Side-chain changes in an antibody Fv against RaiA

The target is ribosome-associated translation inhibitor RaiA from a Bacteroidota bacterium.

Target sequence: MVKLNVKNLKEIDEAPAREKLTEWAEKEQQFLERLFKNYGKELTFEIIINKSSATYTVSASLNMRSKTLLMAEEDRDVLTAAHKLFDLFRQEAKKQKELERKDYLYKRKR

Starting Fv, numbered sequentially along each chain: VH: QVQLQQPGAELVKPGASVKLSCKASGYTFTDYSIHWVKQRPGRGLEWIGRINPDNGNTAYNEKFKSKATLTVDKPSSTAYMALSSLTSADSAVYYCARIKRYYYPGFDYWGQGTTLTVSS VL: QAVVTQESALTTSPGETVTLTCRSSTGAIELGNFANWVQEKPDHLFTGLIGGVDNRFPGVPARFSGSLIGDKAALTITGGQTEDEAIYFCALYYNTLHVFGGGTKLTVL

Computed backbone of the complex, before any changes:
Amino acid sequence: MVKLNVKNLKEIDEAPAREKLTEWAEKEQQFLERLFKNYGKELTFEIIINKSSATYTVSASLNMRSKTLLMAEEDRDVLTAAHKLFDLFRQEAKKQKELERKDYLYKRKR
Amino acid sequence: QVQLQQPGAELVKPGASVKLSCKASGYTFTDYSIHWVKQRPGRGLEWIGRINPDNGNTAYNEKFKSKATLTVDKPSSTAYMALSSLTSADSAVYYCARIKRYYYPGFDYWGQGTTLTVSS
Amino acid sequence: QAVVTQESALTTSPGETVTLTCRSSTGAIELGNFANWVQEKPDHLFTGLIGGVDNRFPGVPARFSGSLIGDKAALTITGGQTEDEAIYFCALYYNTLHVFGGGTKLTVL
């Protein structure tokens, strides 16, 4: 089970952008649910919005057993930052899940 | 293999300007933001600002906004910090450091620092 | 402006476990503060240890680990060695800004 948590969504001024980011976050959560099926630990997928001046920072995290995945992107357009972030986060989540699986299998081989 | 090369020392007069350099090697320059940090004895480390080499975007500590200007030269993989209207308070060691922009943010490699002395 | 607070000094012995802490004046440290740890050795030799709260940078010994404990970020050295005698800084991210703690001088006797 992967729980989605989006923090500081109100930092995004425009309601359509907030709605679109929420929709994308839910799609990413569904992807992570499939990727971590039968993982045996409840995971939290957390997205944090930060704004300073005219720049948004979007960060995402996932608390895996072996490490906490933590990535960030920035852009003047929050949706541009989020889109690039989620593309990279998917790739990193796949990579780190496979590395964690291989490390577990190696230890069981003795 | 990763290096951030800085000149060891700079000596300048009050009121002048200086441009400090940070030459990167051993990695893809545009994959990391370059950060500048001021160190004075007994005053710890002060973050000045950063620049993203891929698009030139900057962010500054408010304290340094009128003092420092950050630029990059992509062909030479070199970052610069210009300091203006120098006073004795600007005498310090200045480091460049990098942060991986997308993954596990943190300062992984640092230059050796440039000692700036502002003296008549 | 946020203030980041660390122990000024700690003493440990070879083989012992020591935990350095990092506290934010704004409240509990969260993942979005990108807690990270840097080591300073003599001659201004700075080396990054931990990024993203708990991710060791390549080449950093496994005895170094990062975590969030309660409201703080922590750097734990499990089985400390004499070469670990250094000053350790944490840094936190706040809305595009980075703030360093005052540093912890670790003595290994």
């Amino acid at each position: 089970m992967v729980k989605l948590n989006v923090k500081n969504l109100k930092e995004i001024d425009e309601a359509p952008a907030r709605e679109k980011l929420t929709e994308w976050a839910e799609k990413e959560q569904q992807f992570l649910e499939r990727l971590f099926k039968n993982y045996g630990k409840e995971l939290t997928f957390e997205i944090i919005i930060n704004k300073s001046s005219a720049t948004y920072t979007v960060s995402a995290s996932l608390n895996m057993r072996s490490k906490t995945l933590l990535m960030a992107e920035e852009d003047r357009d929050v949706l541009t930052a989020a889109h690039k972030l989620f593309d990279l986060f998917r790739q990193e989540a796949k990579k780190q899940k496979e590395l964690e699986r291989k490390d577990y299998l190696y230890k069981r081989k003795r | 293999q990763v290096q951030l090369q800085q000149p060891g020392a700079e000596l300048v007069k009050p009121g002048a300007s200086v441009k400090l350099s940070c030459k990167a090697s051993g990695y893809t320059f545009t994959d990391y933001s370059i950060h500048w940090v001021k160190q004075r004895p007994g005053r710890g480390l002060e973050w000045i600002g950063r620049i993203n080499p891929d698009n030139g975007n900057t962010a500054y500590n408010e304290k340094f906004k009128s003092k420092a200007t950050l630029t990059v030269d992509k062909p030479s993989s070199t970052a610069y910090m210009a300091l203006s209207s120098l006073t004795s308070a600007d005498s310090a060691v200045y480091y460049c450091a990098r942060i991986k922009r997308y993954y596990y943010p943190g300062f992984d490699y640092w230059g050796q620092g440039t000692t700036l002395t502002v003296s008549s | 402006q946020a203030v980041v607070t660390q122990e000024s000094a700690l003493t440990t012995s070879p083989g012992e476990t020591v935990t350095l802490t990092c506290r934010s004046s704004t409240g509990a440290i969260e993942l979005g503060n990108f807690a990270n740890w840097v080591q300073e050795k003599p001659d201004h030799l700075f080396t990054g240890l931990i990024g993203g709260v708990d991710n060791r940078f390549p080449g950093v010994p496994a005895r170094f680990s990062g975590s969030l404990i309660g409201d703080k970020a922590a750097l734990t050295i499990t089985g400390g060695q004499t070469e670990d005698e250094a000053i350790y800084f944490c840094a936190l991210y706040y809305n595009t800004l980075h703030v360093f703690g005052g540093g912890t001088k670790l003595t290994v006797l």

All structures and outcomes described here are computed predictions, and real binding may differ.

The first variant is VH Y102D/VL T96N. Y102, in CDR-H3, pairs backbones with target A72 and rests against target E73 and L88, while T96, in CDR-L3, hydrogen-bonds to target S52. This variant is expected to bind much more weakly than the starting design, which remains the working design. No reliable complex emerges. Aspartate may be repelled by E73, but the two changes cannot be separated.

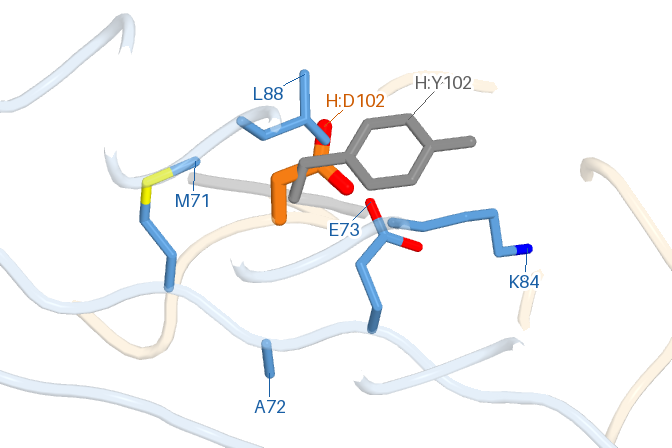
VH Y102D near target A72, E73 and L88, with the old side chain gray, the new one orange and target residues blue. Throughout, dashed lines are the polar contacts of just the one model drawn; the discussion ignores those that don't recur across predictions.

VH Y104N/P105Y alters adjacent CDR-H3 residues. Y104 contacts target K67 and L69, pairs backbones with L70 and hydrogen-bonds to E92; P105 lies against target L70. Relative to the working design, the variant is predicted to bind worse. Its placement is uncertain, and either the lost ring at 104 or the added bulk at 105 could be responsible.

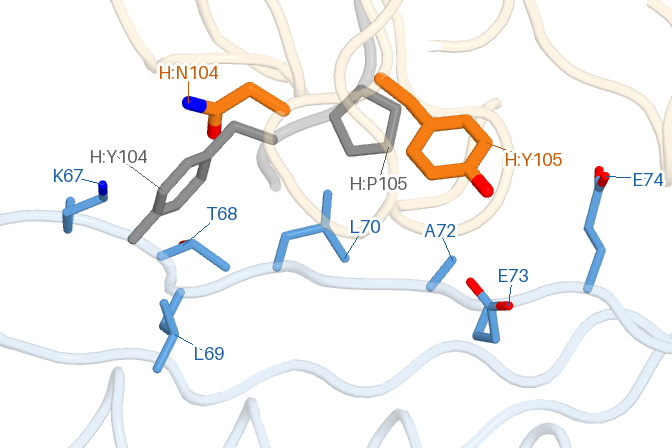
VH Y104N/P105Y beside target K67, L69 and L70.

VH Y103W enlarges a CDR-H3 ring that sits against target M71 and E92. The modelled variant binds the target less well. With no dependable structure the cause is unclear, though tryptophan may fit less comfortably between the target's strand and helix.

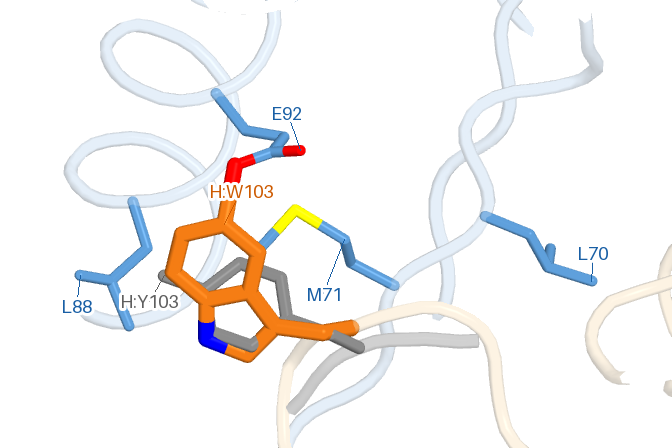
VH Y103W near target M71 and E92.

VL N55E changes a CDR-L2 residue that hydrogen-bonds to K67 in a target loop. With this change, expected binding drops sharply. The docking becomes uncertain, so a salt bridge to the lysine cannot be assumed; the site may need asparagine's particular reach and neutral amide.

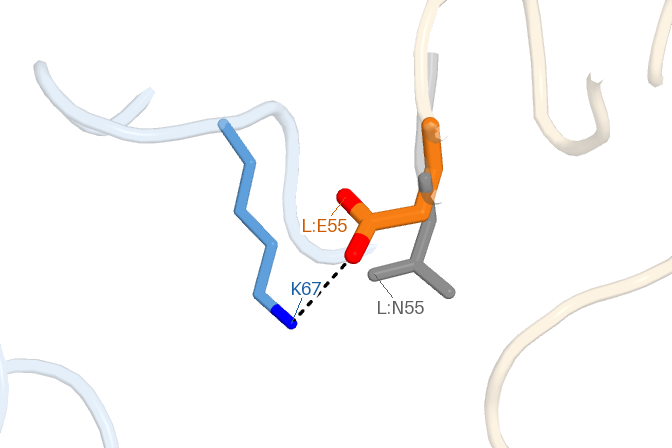
VL N55E beside target K67.

VH Y104I/VL D54N replaces the tyrosine spanning target K67, L69 and E92, along with a CDR-L2 aspartate that hydrogen-bonds to the side chain and backbone of target T68. The pair is predicted to render the Fv a far weaker binder. No trustworthy arrangement results. Isoleucine lacks the hydroxyl for E92 and asparagine is a poorer acceptor than aspartate, so either could contribute.

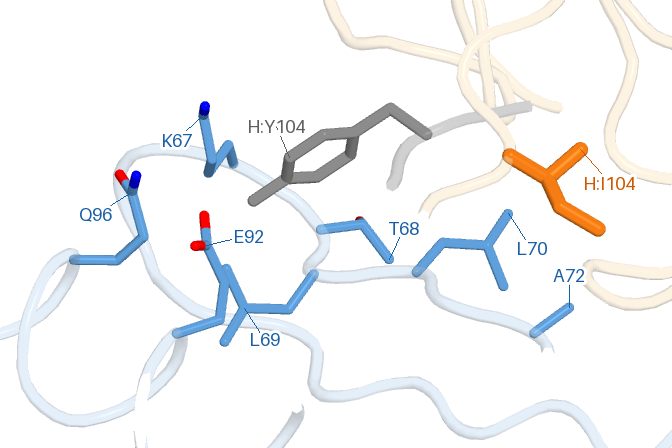
VH Y104I laid onto the earlier design's pose, near target K67, L69 and E92.

VH Y102Q/VL Y93W exchanges the ring beside target E73 and L88, and a CDR-L3 tyrosine that touches and hydrogen-bonds to target T57. Predicted affinity moves upward, and this becomes the working design. Q102 keeps the backbone pairing and hydrogen-bonds to E73, while W93 gives up its hydrogen bond but covers both target N50 and T57. VL N95 gains a bond to target N50, although VL N95 and T96 lose their bonds to target S52. The broader ring may suit this face of the sheet, but this variant alone cannot apportion credit.

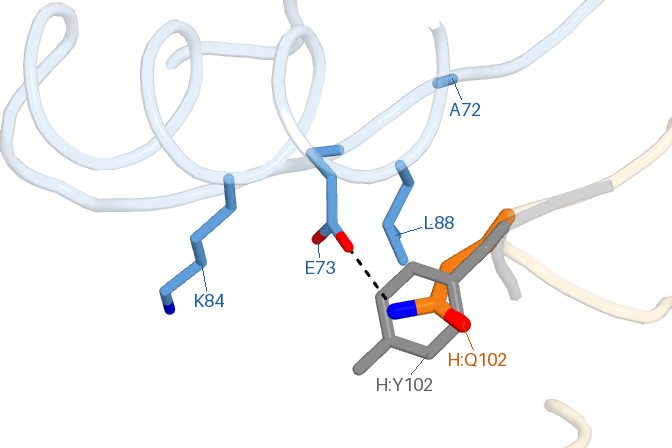
VH Y102Q near target A72, E73 and L88.

VL G52K adds a long, charged side chain at a CDR-L2 position that only grazes target L70. The variant is expected to bind much more weakly than the working design. It cannot be placed reliably, perhaps because there is little room for lysine beside the leucine.

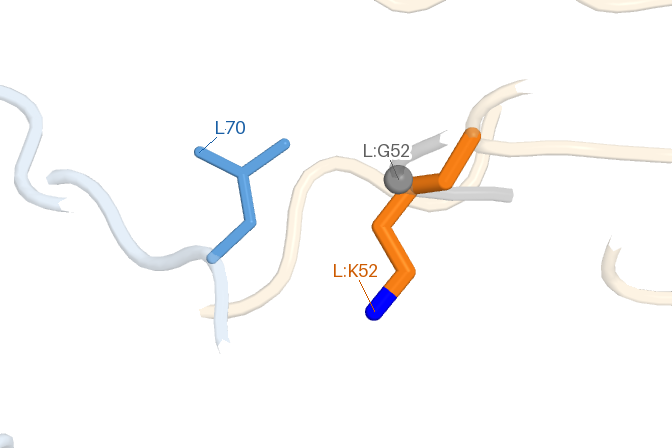
VL G52K beside target L70.

VH Q102Y/Y104L restores tyrosine next to target A72 and E73, and puts leucine in place of the ring contacting target K67, L69 and E92. Computed binding is far worse, and the working design stands. The complex is again unresolved. Like the other replacements at 104, leucine removes both ring and hydroxyl, which makes it a plausible cause.

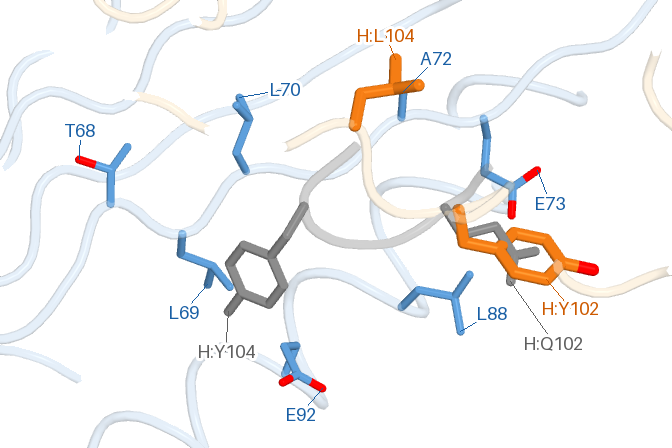
VH Q102Y/Y104L near target L69, A72, E73 and E92.

VH N52R changes a CDR-H2 residue that hydrogen-bonds to target E74. The variant is predicted to bind much better and becomes the working design. R52 lies along E74 and forms a salt bridge with it. VH R101 also gains a salt bridge to target E73, and VL T96 recovers its bond to target S52. A long, positive side chain likely complements this acidic stretch of strand.

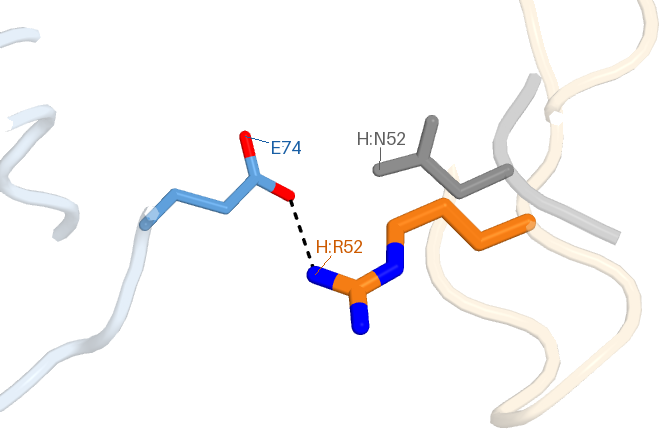
VH N52R beside target E74.

VH Q102Y, now alone, replaces the glutamine that pairs with target A72, hydrogen-bonds to E73 and touches L88. Expected binding goes up, and the change is carried forward. Tyrosine keeps these interactions and extends to K84 and L85 on the target helix, while VH R52 adds a salt bridge to E73 and a bond to the E74 backbone. The ring apparently bridges strand and helix better. In hindsight, this points to VL Y93W as the useful half of its pair and VH Y104L as the harmful half of its own, although the background has since changed.

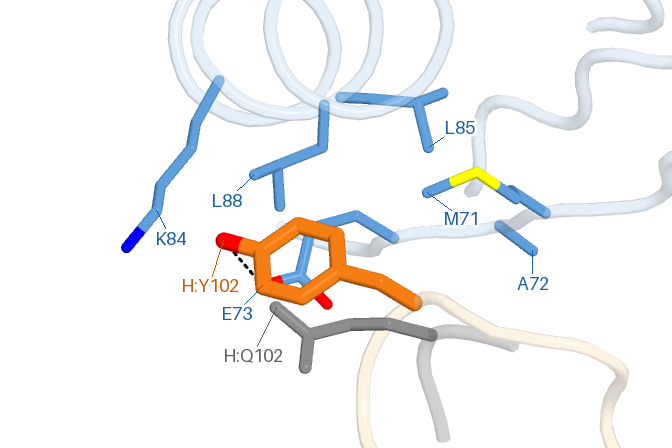
VH Q102Y among target E73, K84, L85 and L88.

VH R52W replaces the arginine bridging to target E73 and E74. It is predicted to leave the Fv far less able to bind than the working design. No convincing complex forms, consistent with a bulky neutral ring being unable to pair with the carboxylates.

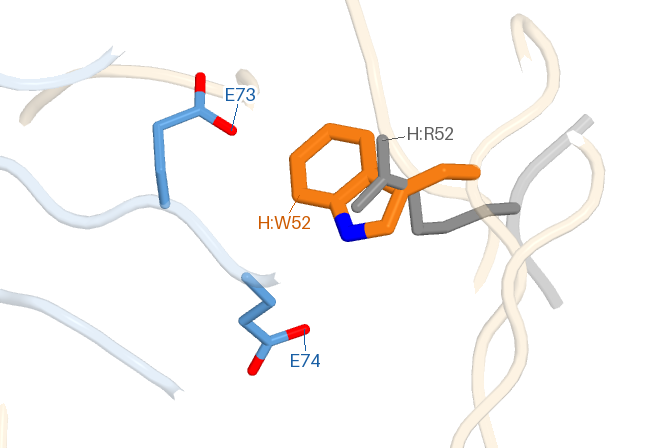
VH R52W beside target E73 and E74.

VL F34Y adds a hydroxyl to a CDR-L1 ring lying over target S59, L70 and A72. Predicted affinity moves steeply downward. The binding mode is uncertain, but this largely nonpolar patch may be fitted too closely to phenylalanine to take a hydroxyl.

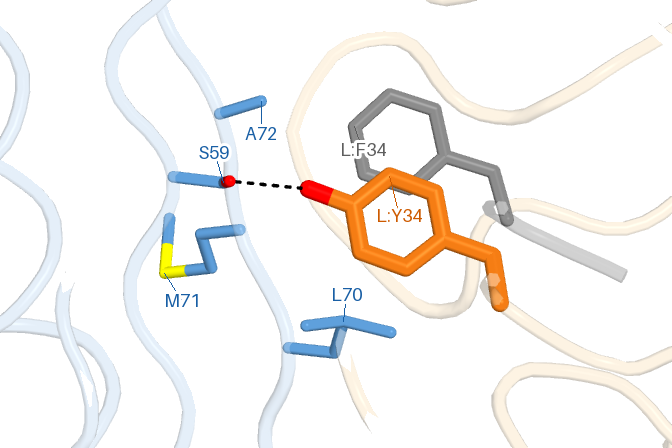
VL F34Y near target S59, L70 and A72.

VH P105Y, on its own, replaces the proline resting on target L70. The variant is expected to show much weaker binding. Tyrosine only skims target K67 through L70, and VH Y104 loses contact with K67 and L69. New hydrogen bonds, including one from VH Y103 to target E92, evidently do not compensate. Proline probably holds CDR-H3 in a shape that seats its neighbor.

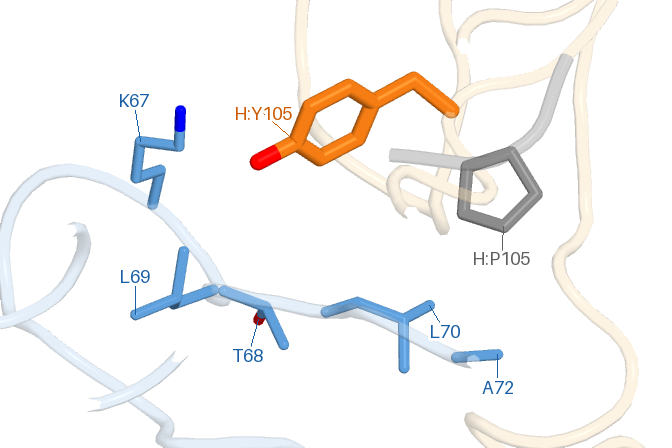
VH P105Y alongside target K67, T68, L69 and L70.

VH Y103W/VL F34I alters the ring against target M71 and E92 and the ring over target S59, L70 and A72. Relative to the working design, it is predicted to bind much worse. W103 keeps its contacts and hydrogen-bonds to E92, but VH Y104 loses its hold on that glutamate, and I34 reaches only L70. Competition for E92 and reduced coverage of the sheet may both matter.

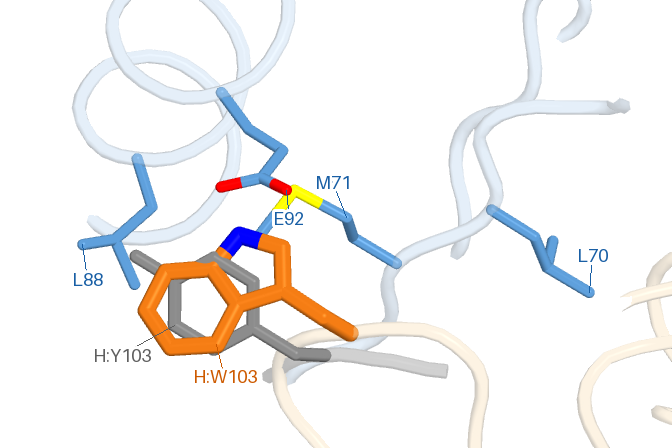
VH Y103W near target M71, L88 and E92.

VL F34L substitutes a smaller hydrophobic residue over target S59, L70 and A72. The variant is expected to bind far worse. Its position on the target is unsettled; together with F34Y, this suggests that the patch needs a flat, nonpolar ring of phenylalanine's size.

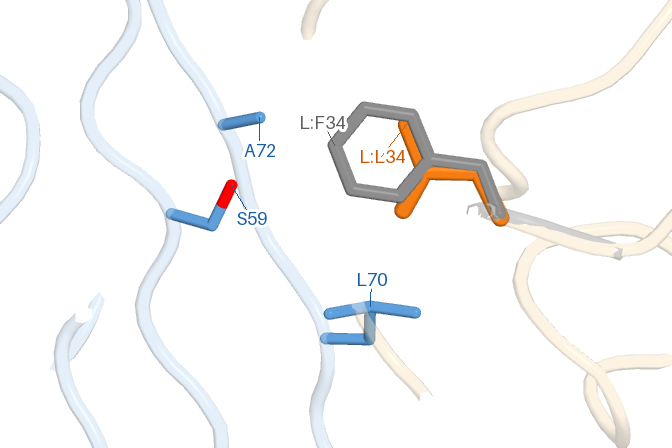
VL F34L laid onto the earlier design's pose, near target S59, L70 and A72.

VL L31I rearranges the branching of a CDR-L1 side chain touching target T68. Predicted binding stays about level, and the working design keeps leucine. Isoleucine touches target S61 and L70 as well as T68, so the additional contacts seem to bring little benefit.

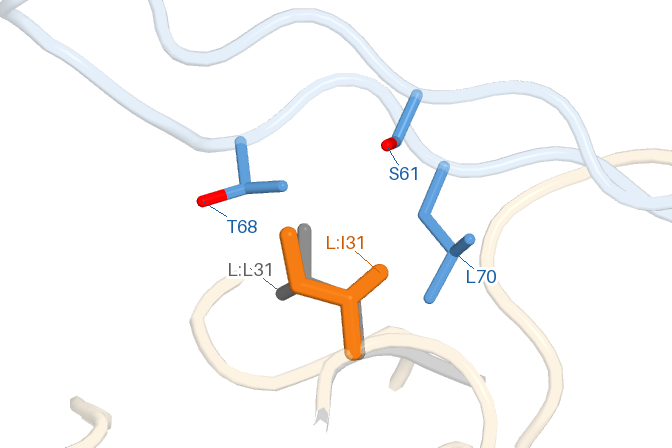
VL L31I near target S61, T68 and L70.

VH Y102R replaces the ring that spans target E73, K84, L85 and L88. The change is expected to leave the Fv a much weaker binder. Arginine keeps the A72 backbone pairing and forms a salt bridge with E73, but it loses the helix contacts, and VH R52 loses its own bridge to E73. The new charge probably just displaces an existing interaction while sacrificing hydrophobic contact.

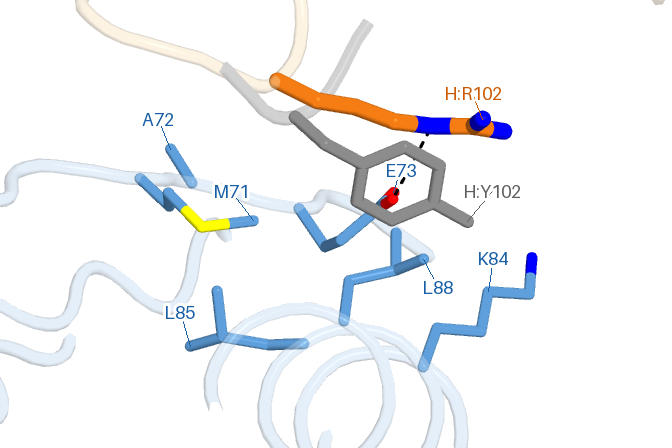
VH Y102R near target E73, K84, L85 and L88.

VL N55S shortens the residue that touches and hydrogen-bonds to target K67. Modelled affinity falls sharply. Serine merely brushes target K67 and T68, probably being too short to hold the lysine. VH R52 and R101 also lose interactions with target E74 and E73, distant effects that the local contacts do not explain.

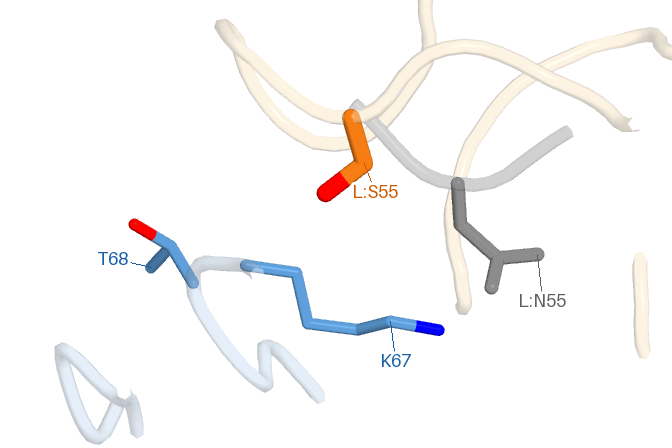
VL N55S beside target K67 and T68.

The best design overall carries VH N52R/VL Y93W, with VH 102 returned to tyrosine. It has a confidently modelled interface and is predicted to bind far better than the starting Fv.

Final sequence: VH: QVQLQQPGAELVKPGASVKLSCKASGYTFTDYSIHWVKQRPGRGLEWIGRIRPDNGNTAYNEKFKSKATLTVDKPSSTAYMALSSLTSADSAVYYCARIKRYYYPGFDYWGQGTTLTVSS VL: QAVVTQESALTTSPGETVTLTCRSSTGAIELGNFANWVQEKPDHLFTGLIGGVDNRFPGVPARFSGSLIGDKAALTITGGQTEDEAIYFCALWYNTLHVFGGGTKLTVL

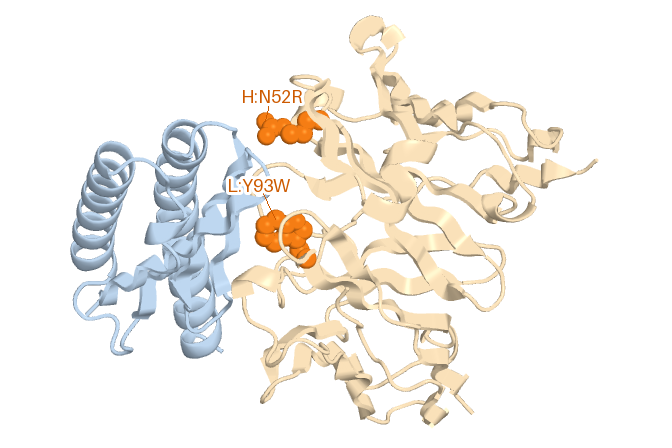
The final complex, with the target pale blue, the Fv pale orange and side chains that differ from the start shown as orange spheres.

The predictions favor a binder that pairs its CDR-H3 backbone with target L70 and A72 and meets target E73 and E74 with arginines at VH 50, 52 and 101. They favor tyrosines at VH 102, 103 and 104 to link that strand to the helix bearing target L88 and E92, followed by proline at VH 105. On the sheet, they prefer phenylalanine at VL 34 and probably tryptophan at VL 93. Target K67 and T68 appear well served by VL N55 and D54, while VL 31 accepts leucine or isoleucine.

The predictions disfavor added bulk at VH 103, VH 105 and VL 52, a neutral ring at VH 52, and the replacements tried at VL 34 and VL 55. Every variant lacking VH Y104 also fares worse, although each carries a second change. A nearby opposite charge is not reason enough to add a charged residue, as VH Y102R and VL N55E illustrate: the favored change adds a salt bridge while preserving the surrounding contacts.